# Recognising a loop-rich surface on a SnoaL-like protein

A surface made mostly of loops poses an awkward chemical problem. Its exposed peptide groups need hydrogen-bond partners, from water or from a binder, while its scattered nonpolar side chains must be covered without stranding the polar groups between them. The site considered here, on a SnoaL-like domain-containing protein from Muriicola, is of this kind, and the binder is an 86-residue miniprotein that meets it with two helices.

Target sequence: METIEHVITLEKEALNQWSKANPLGYGIHAHKDQIYFDNLGAQDQIEGKEKIGEYVKETFAQLQPHNYELVGLKARQYGDVVILSYRYHPTMPDGSPSAQWAATVVYALIDSKWQLVHASWVMLKPPGMG

Starting binder sequence: HLSASDRRILSMQRHILRLMFRRFLRLARQARRALRDLRSGGSPGGSPEERRERLESARQSARSARAEYRRHLRYFREFLARIRAQ

Predicted complex (target, then binder):
């Protein structure tokens, strides 16, 4: 499906920025009113691209360049919404595993652009525990 | 004698544990506030049943956060044991 492939490409562009140790790069396609969760420092949802950026810079200050694999990627389109679900399996350049995550992200067509409107990230395993 | 890689992993794991512990503490404080609200009989609003439900929800959230912290603490201890055996 052309739209689903396009949204997967947008998500991979954001993940590629993150994987180069650019903590704000995951937000390159984010809507200004994005909602974010994780099971680390997010007590509740965080609303707003700018607030998410501030949180991510502090929480992931130790982010290092790494390679990654998307495992079990599923995509569903519901009109002007696309939901992606996947596991994020990063490895450090020395081959050691980094933190493994489960992600659910939502893109919506807003102002003729597919934009990230929601991301939920659950750390399944910490670094070194692959 | 820890490798540079092992030192980085330990640092990252300690950071993660601090974040999860702080999250647990915040949720535990929410549960204590909900208990005070139930005991005070009214503020912030709602029936006694609604106040009890808020307390139980807050307690469940705190329990879940504690369990997540404990799970990651077990991973940290496992990692330490692994590198000490090397």

Binding has not been measured, and every structure and outcome below comes from computational prediction. Each round makes one replacement in the template, the best design so far, and is judged against it.

## 1. Phe79Tyr

Phe79, on the binder's second helix, rests against target Met129. Tyrosine adds a hydroxyl to its ring. Predicted binding is reduced, and the template stays. The variant cannot be placed reliably on the target, so its contacts offer no explanation.

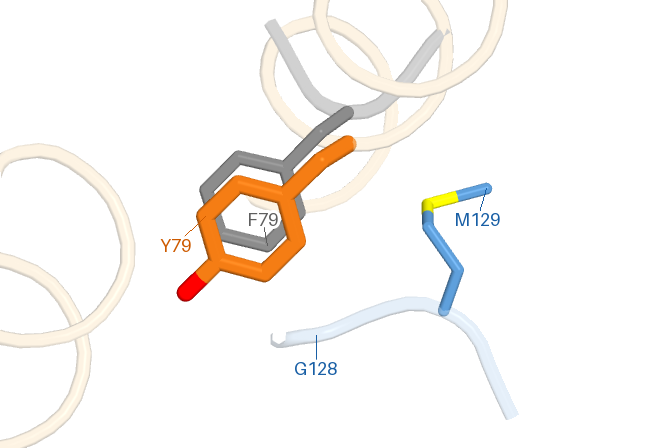
Phe79Tyr beside target Gly128 and Met129, with the old side chain in gray, the new one in orange and target residues in blue. These views use one predicted model apiece and draw its polar contacts as dashes; the text goes by what most predictions agree on, which may be fewer bonds.

## 2. Arg82Ala

A turn further along, binder Arg82 hydrogen-bonds to the backbone of target Gly128. Cutting it back to alanine gives a design that ranks worse, so arginine is retained. The modelled arrangement is uncertain, but a methyl group cannot supply that bond, which may account for the loss.

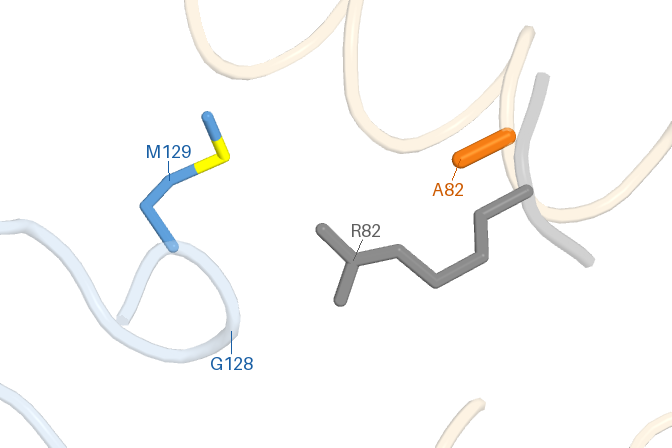
Arg82Ala with target Gly128 and Met129.

## 3. Met20Ser

On the first helix, Met20 lies against target Leu40, and the replacement is the small, polar serine. This variant underperforms in silico and is set aside. No dependable binding geometry emerges, although poorer nonpolar cover for the leucine is a plausible cause.

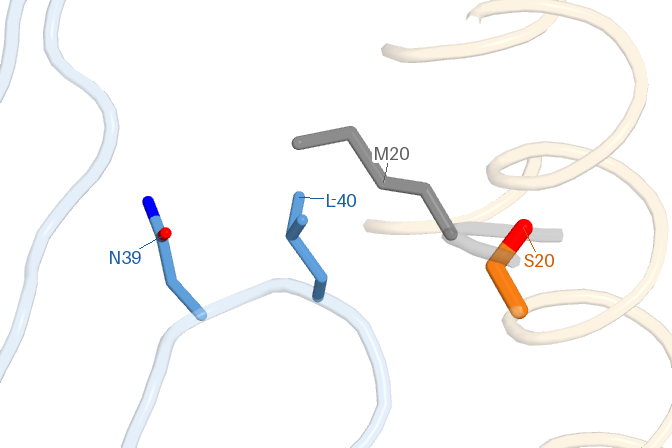
Met20Ser near target Asn39 and Leu40.

## 4. Ser5Arg

Ser5, early in the first helix, forms a hydrogen bond with target Asp94. Exchanging it for arginine brings a predicted gain, and Arg5 enters the template.

The new side chain lies against target Ser96, while binder His15 gains contact with target Gln62. No salt bridge from Arg5 to Asp94 appears in this model, so the benefit may owe more to the arginine's reach than to direct charge pairing.

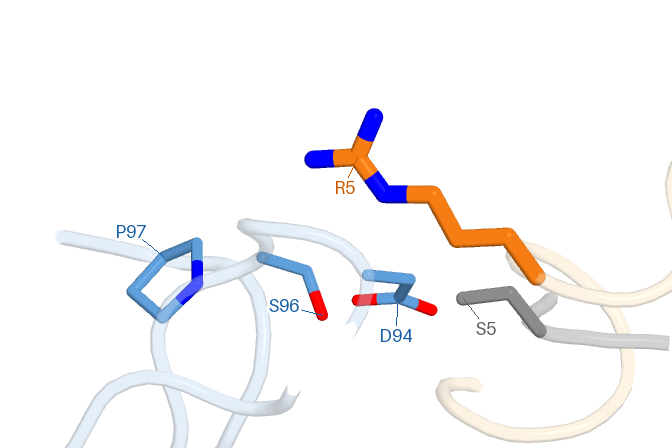
Ser5Arg with target Asp94, Ser96 and Pro97.

## 5. His72Phe

His72, on the second helix, packs against target Met123, Lys125 and Pro126. With phenylalanine in its place, predicted binding is improved, and the template now carries Arg5 and Phe72.

The new ring touches the same residues, although binder His15 loses its packing with target Gln62. Methionine, proline and the methylene groups of lysine offer a largely nonpolar surface, which probably suits a phenyl ring better than a polar imidazole.

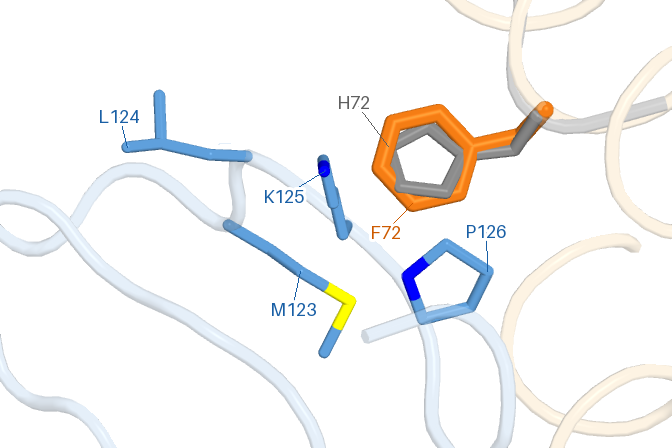
His72Phe against target Met123, Leu124, Lys125 and Pro126.

## 6. Gln13Met

Gln13, on the first helix, touches target Pro126 and hydrogen-bonds to the backbone of Pro127. Methionine has a similar length and a nonpolar tip. The result is a large predicted loss, and glutamine stays.

Met13 contacts target Pro126 and Met129, but the hydrogen bond is gone and binder Phe79 no longer meets Met129. The amide likely anchors this loop by satisfying a backbone carbonyl, a directional role that nonpolar packing cannot fill.

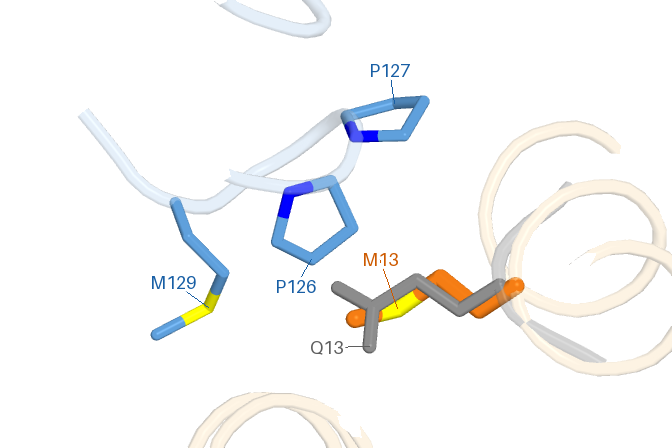
Gln13Met with target Pro126, Pro127 and Met129.

## 7. Glu68His

Glu68, on the second helix, hydrogen-bonds to target Asn39. Histidine at this position is expected to reduce affinity and is not adopted.

His68 packs against Asn39 and bonds to its backbone. Binder Arg23 gains a salt bridge with target Asp44, and binder Glu78 reaches target Met129. However, binder Arg71 loses its bond to the backbone of target Leu124, while binder Met20 and Phe72 lose contact with target Leu40 and Lys125, respectively. The new interactions apparently do not repay those given up.

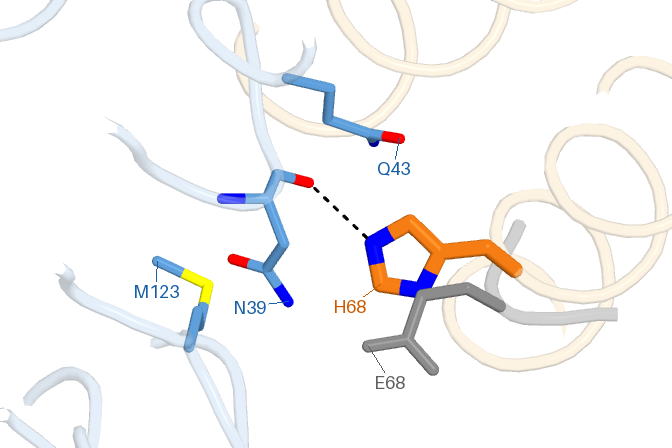
Glu68His among target Asn39, Gln43 and Met123.

## 8. Glu68Lys

The same glutamate, partner to target Asn39, now becomes lysine, reversing its charge. The design ranks far worse, leaving the template as it is.

Lys68 makes no persistent contact with the target. Binder Arg5 gains a salt bridge with target Asp94, but the bond from binder Arg71 to target Leu124 disappears again. Position 68 lies about one helical turn from Arg71, so a negative charge there may help orient the arginine, whereas a positive one would repel it.

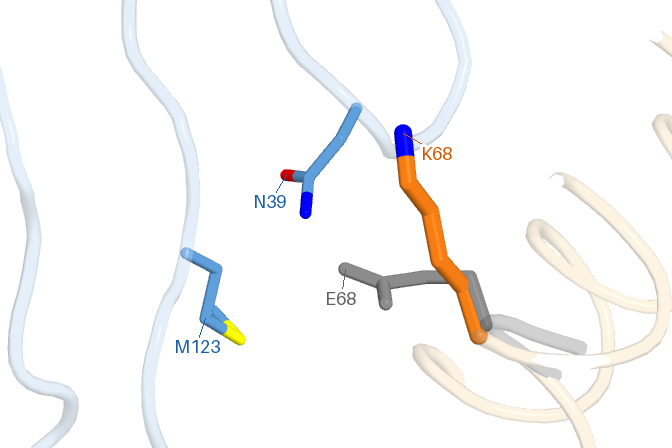
Glu68Lys with target Asn39 and Met123.

## 9. Ser11Pro

Ser11, within the first helix, hydrogen-bonds to target Gln62. Replacing it with proline reduces predicted binding, and serine is kept.

Pro11 finds no stable partner on the target, though binder Ile9 picks up contact with target Pro127. Proline lacks both the hydroxyl and the backbone NH used in helical bonding, so the missing interaction and strain in the helix could each contribute.

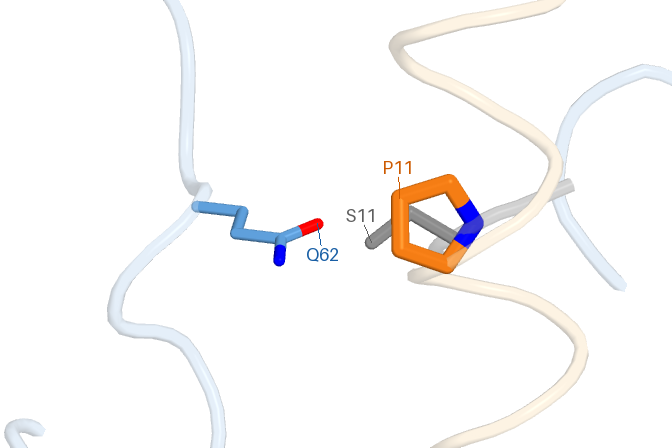
Ser11Pro beside target Gln62.

## 10. Met12Glu

Met12, also on the first helix, rests on target Pro127. Glutamate introduces a negative charge here. The variant underperforms the template in silico and is dropped.

Glu12 still touches Pro127. Binder Arg5 gains bonds to the backbone of target Asp94 and Gly95, and binder Ile9 trades target Gly128 for Ser96. Meanwhile, binder Gln13 and Met20 lose their packing against target Pro126 and Leu40, respectively. A carboxylate is costly to strip of water beside a proline ring, which may explain the rearrangement and the loss.

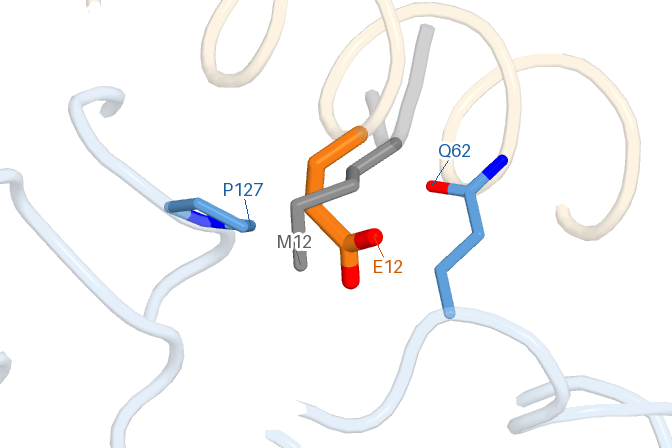
Met12Glu with target Gln62 and Pro127.

## 11. Tyr75Leu

Tyr75, on the second helix, spans target Pro126 and Met129. Substituting the aliphatic leucine gives a predicted loss, so tyrosine remains.

Leu75 keeps both partners, and binder Leu19 gains contact with target Thr59. The contacts alone therefore do not explain the result. A broad, flat ring may simply fit proline and methionine better than a branched chain does.

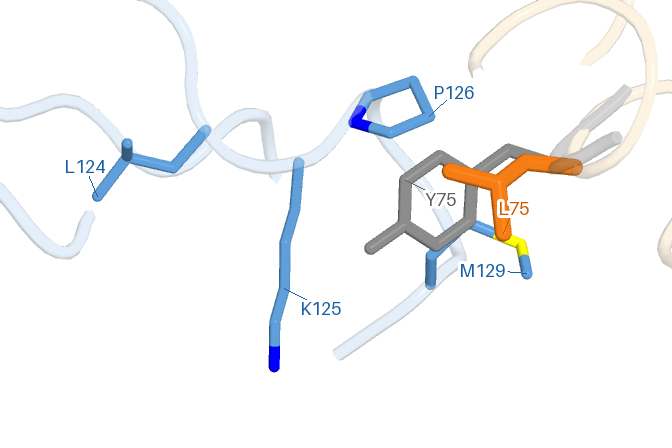
Tyr75Leu with target Leu124, Lys125, Pro126 and Met129.

## 12. Ile9His

In the template, Ile9 of the first helix sits against target Gly128. The histidine variant ranks worse and is not carried forward.

His9 touches target Pro127 as well as Gly128, so wider contact does not ensure a better prediction. One possibility is that the imidazole gives up water without finding a hydrogen-bond partner in return.

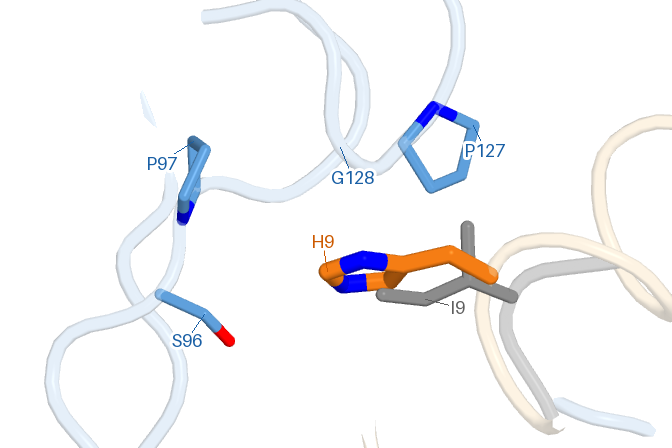
Ile9His among target Ser96, Pro97, Pro127 and Gly128.

## 13. Phe79Tyr

Binder Phe79, still against target Met129, is again replaced by tyrosine, now in a template containing Arg5 and Phe72. Predicted binding is essentially unchanged, and phenylalanine stays.

Tyr79 preserves the Met129 contact. The contrast with round 1 suggests that tolerance of the hydroxyl depends on the rest of the design, though it brings no advantage in either setting.

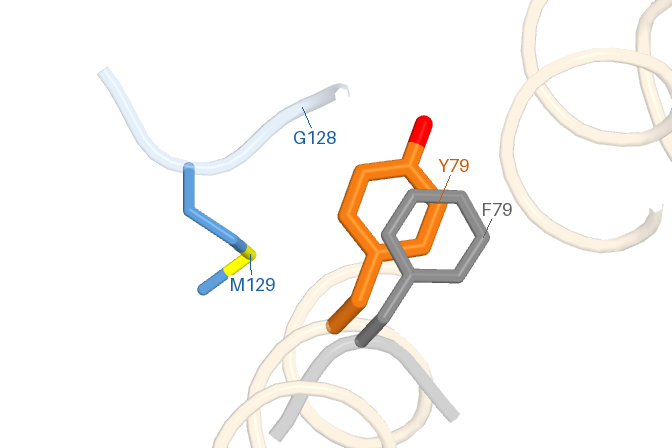
Phe79Tyr with target Gly128 and Met129.

## 14. Leu27Ala

Leu27, on the first helix, touches target Gln43. Shortened to alanine, it yields a design that ranks about the same, and the template keeps leucine. Ala27 has no lasting contact with the target, which implies that the leucine's interaction contributes little.

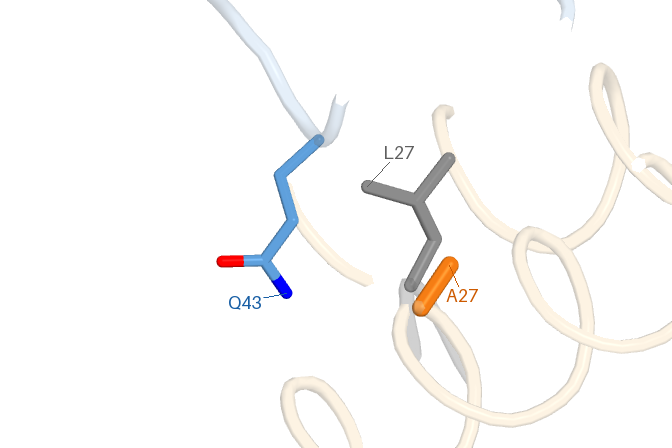
Leu27Ala near target Gln43.

## 15. Glu68Asp

Binder Glu68, hydrogen-bonded to target Asn39, becomes aspartate, which has the same charge and one methylene fewer. This replacement is expected to enhance affinity, and it joins the template.

Asp68 only grazes Asn39, while binder Arg23 gains packing with target Gly41 and binder Phe72 with target Leu124. Taken with the histidine and lysine variants, this suggests that negative charge matters more here than the bond to Asn39. The shorter acid may continue to support binder Arg71 while letting the helices settle against the target.

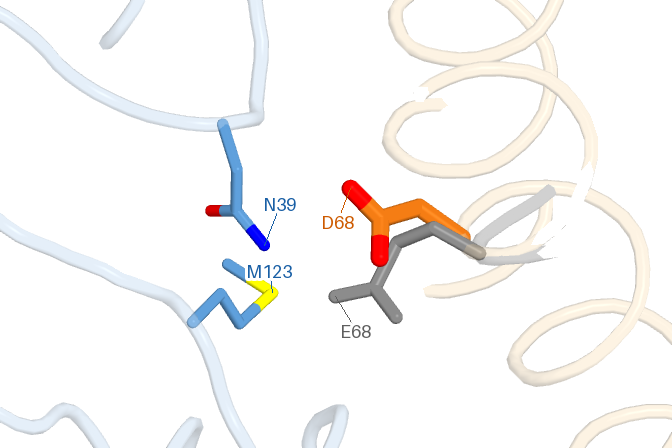
Glu68Asp with target Asn39 and Met123.

## 16. Ile16Val

Ile16, on the first helix, contacts target Leu40, Met123 and Pro127. Valine is similarly branched but one carbon smaller. There is no clear predicted gain or loss, and isoleucine is retained. Val16 no longer reaches Pro127, but its remaining contact with Leu40 and Met123 appears sufficient.

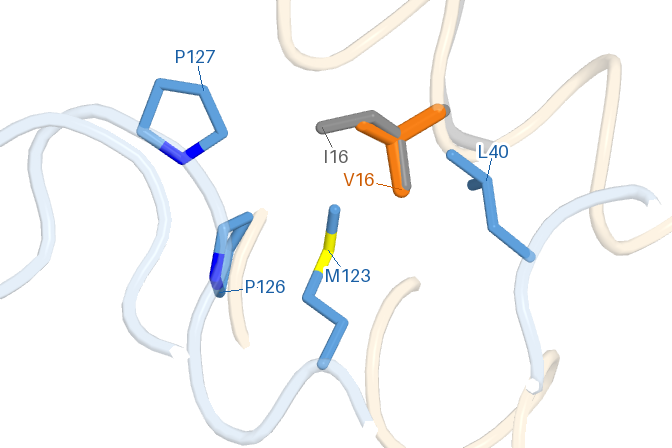
Ile16Val among target Leu40, Met123, Pro126 and Pro127.

## The resulting design

The best design combines Ser5Arg, His72Phe and Glu68Asp. It ranks far better than the starting binder, and its interface is predicted with confidence.

Final binder sequence: HLSARDRRILSMQRHILRLMFRRFLRLARQARRALRDLRSGGSPGGSPEERRERLESARQSARSARADYRRFLRYFREFLARIRAQ

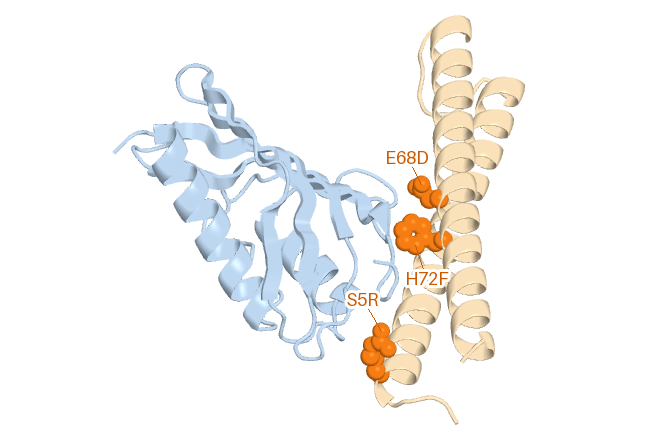
The whole final complex, with the target in pale blue, the binder in pale orange and the side chains from Ser5Arg, Glu68Asp and His72Phe as orange spheres.

## What the target asks of a binder

The predictions favor nonpolar cover for the target segment from Met123 to Met129. Binder Phe72, Tyr75 and Phe79 supply aromatic rings from the second helix, while Ile9, Met12 and Ile16 approach from the first. Binder Ile16, Leu19 and Met20 also cover target Leu40. Valine is tolerated at binder position 16, as is alanine at 27.

Polar side chains are favored where they meet the target's backbone. Binder Gln13 bonds to target Pro127, binder Arg71 to target Leu124, and binder Arg23 to target Ala42, although only Gln13 is tested directly. Elsewhere on the binder, the models prefer arginine to serine at 5, beside target Asp94 and Ser96, and a short acid at 68. Arginine also fares better than alanine at 82 in the starting design, though it is not among the final contacts.

The binder replacements most strongly disfavored are lysine at 68 and methionine at 13. The predictions also argue against histidine at 9, 68 or 72, proline at 11, glutamate at 12, serine at 20 and leucine at 75. Overall, they favor a binder that covers the target's nonpolar side chains while keeping partners for its exposed backbone.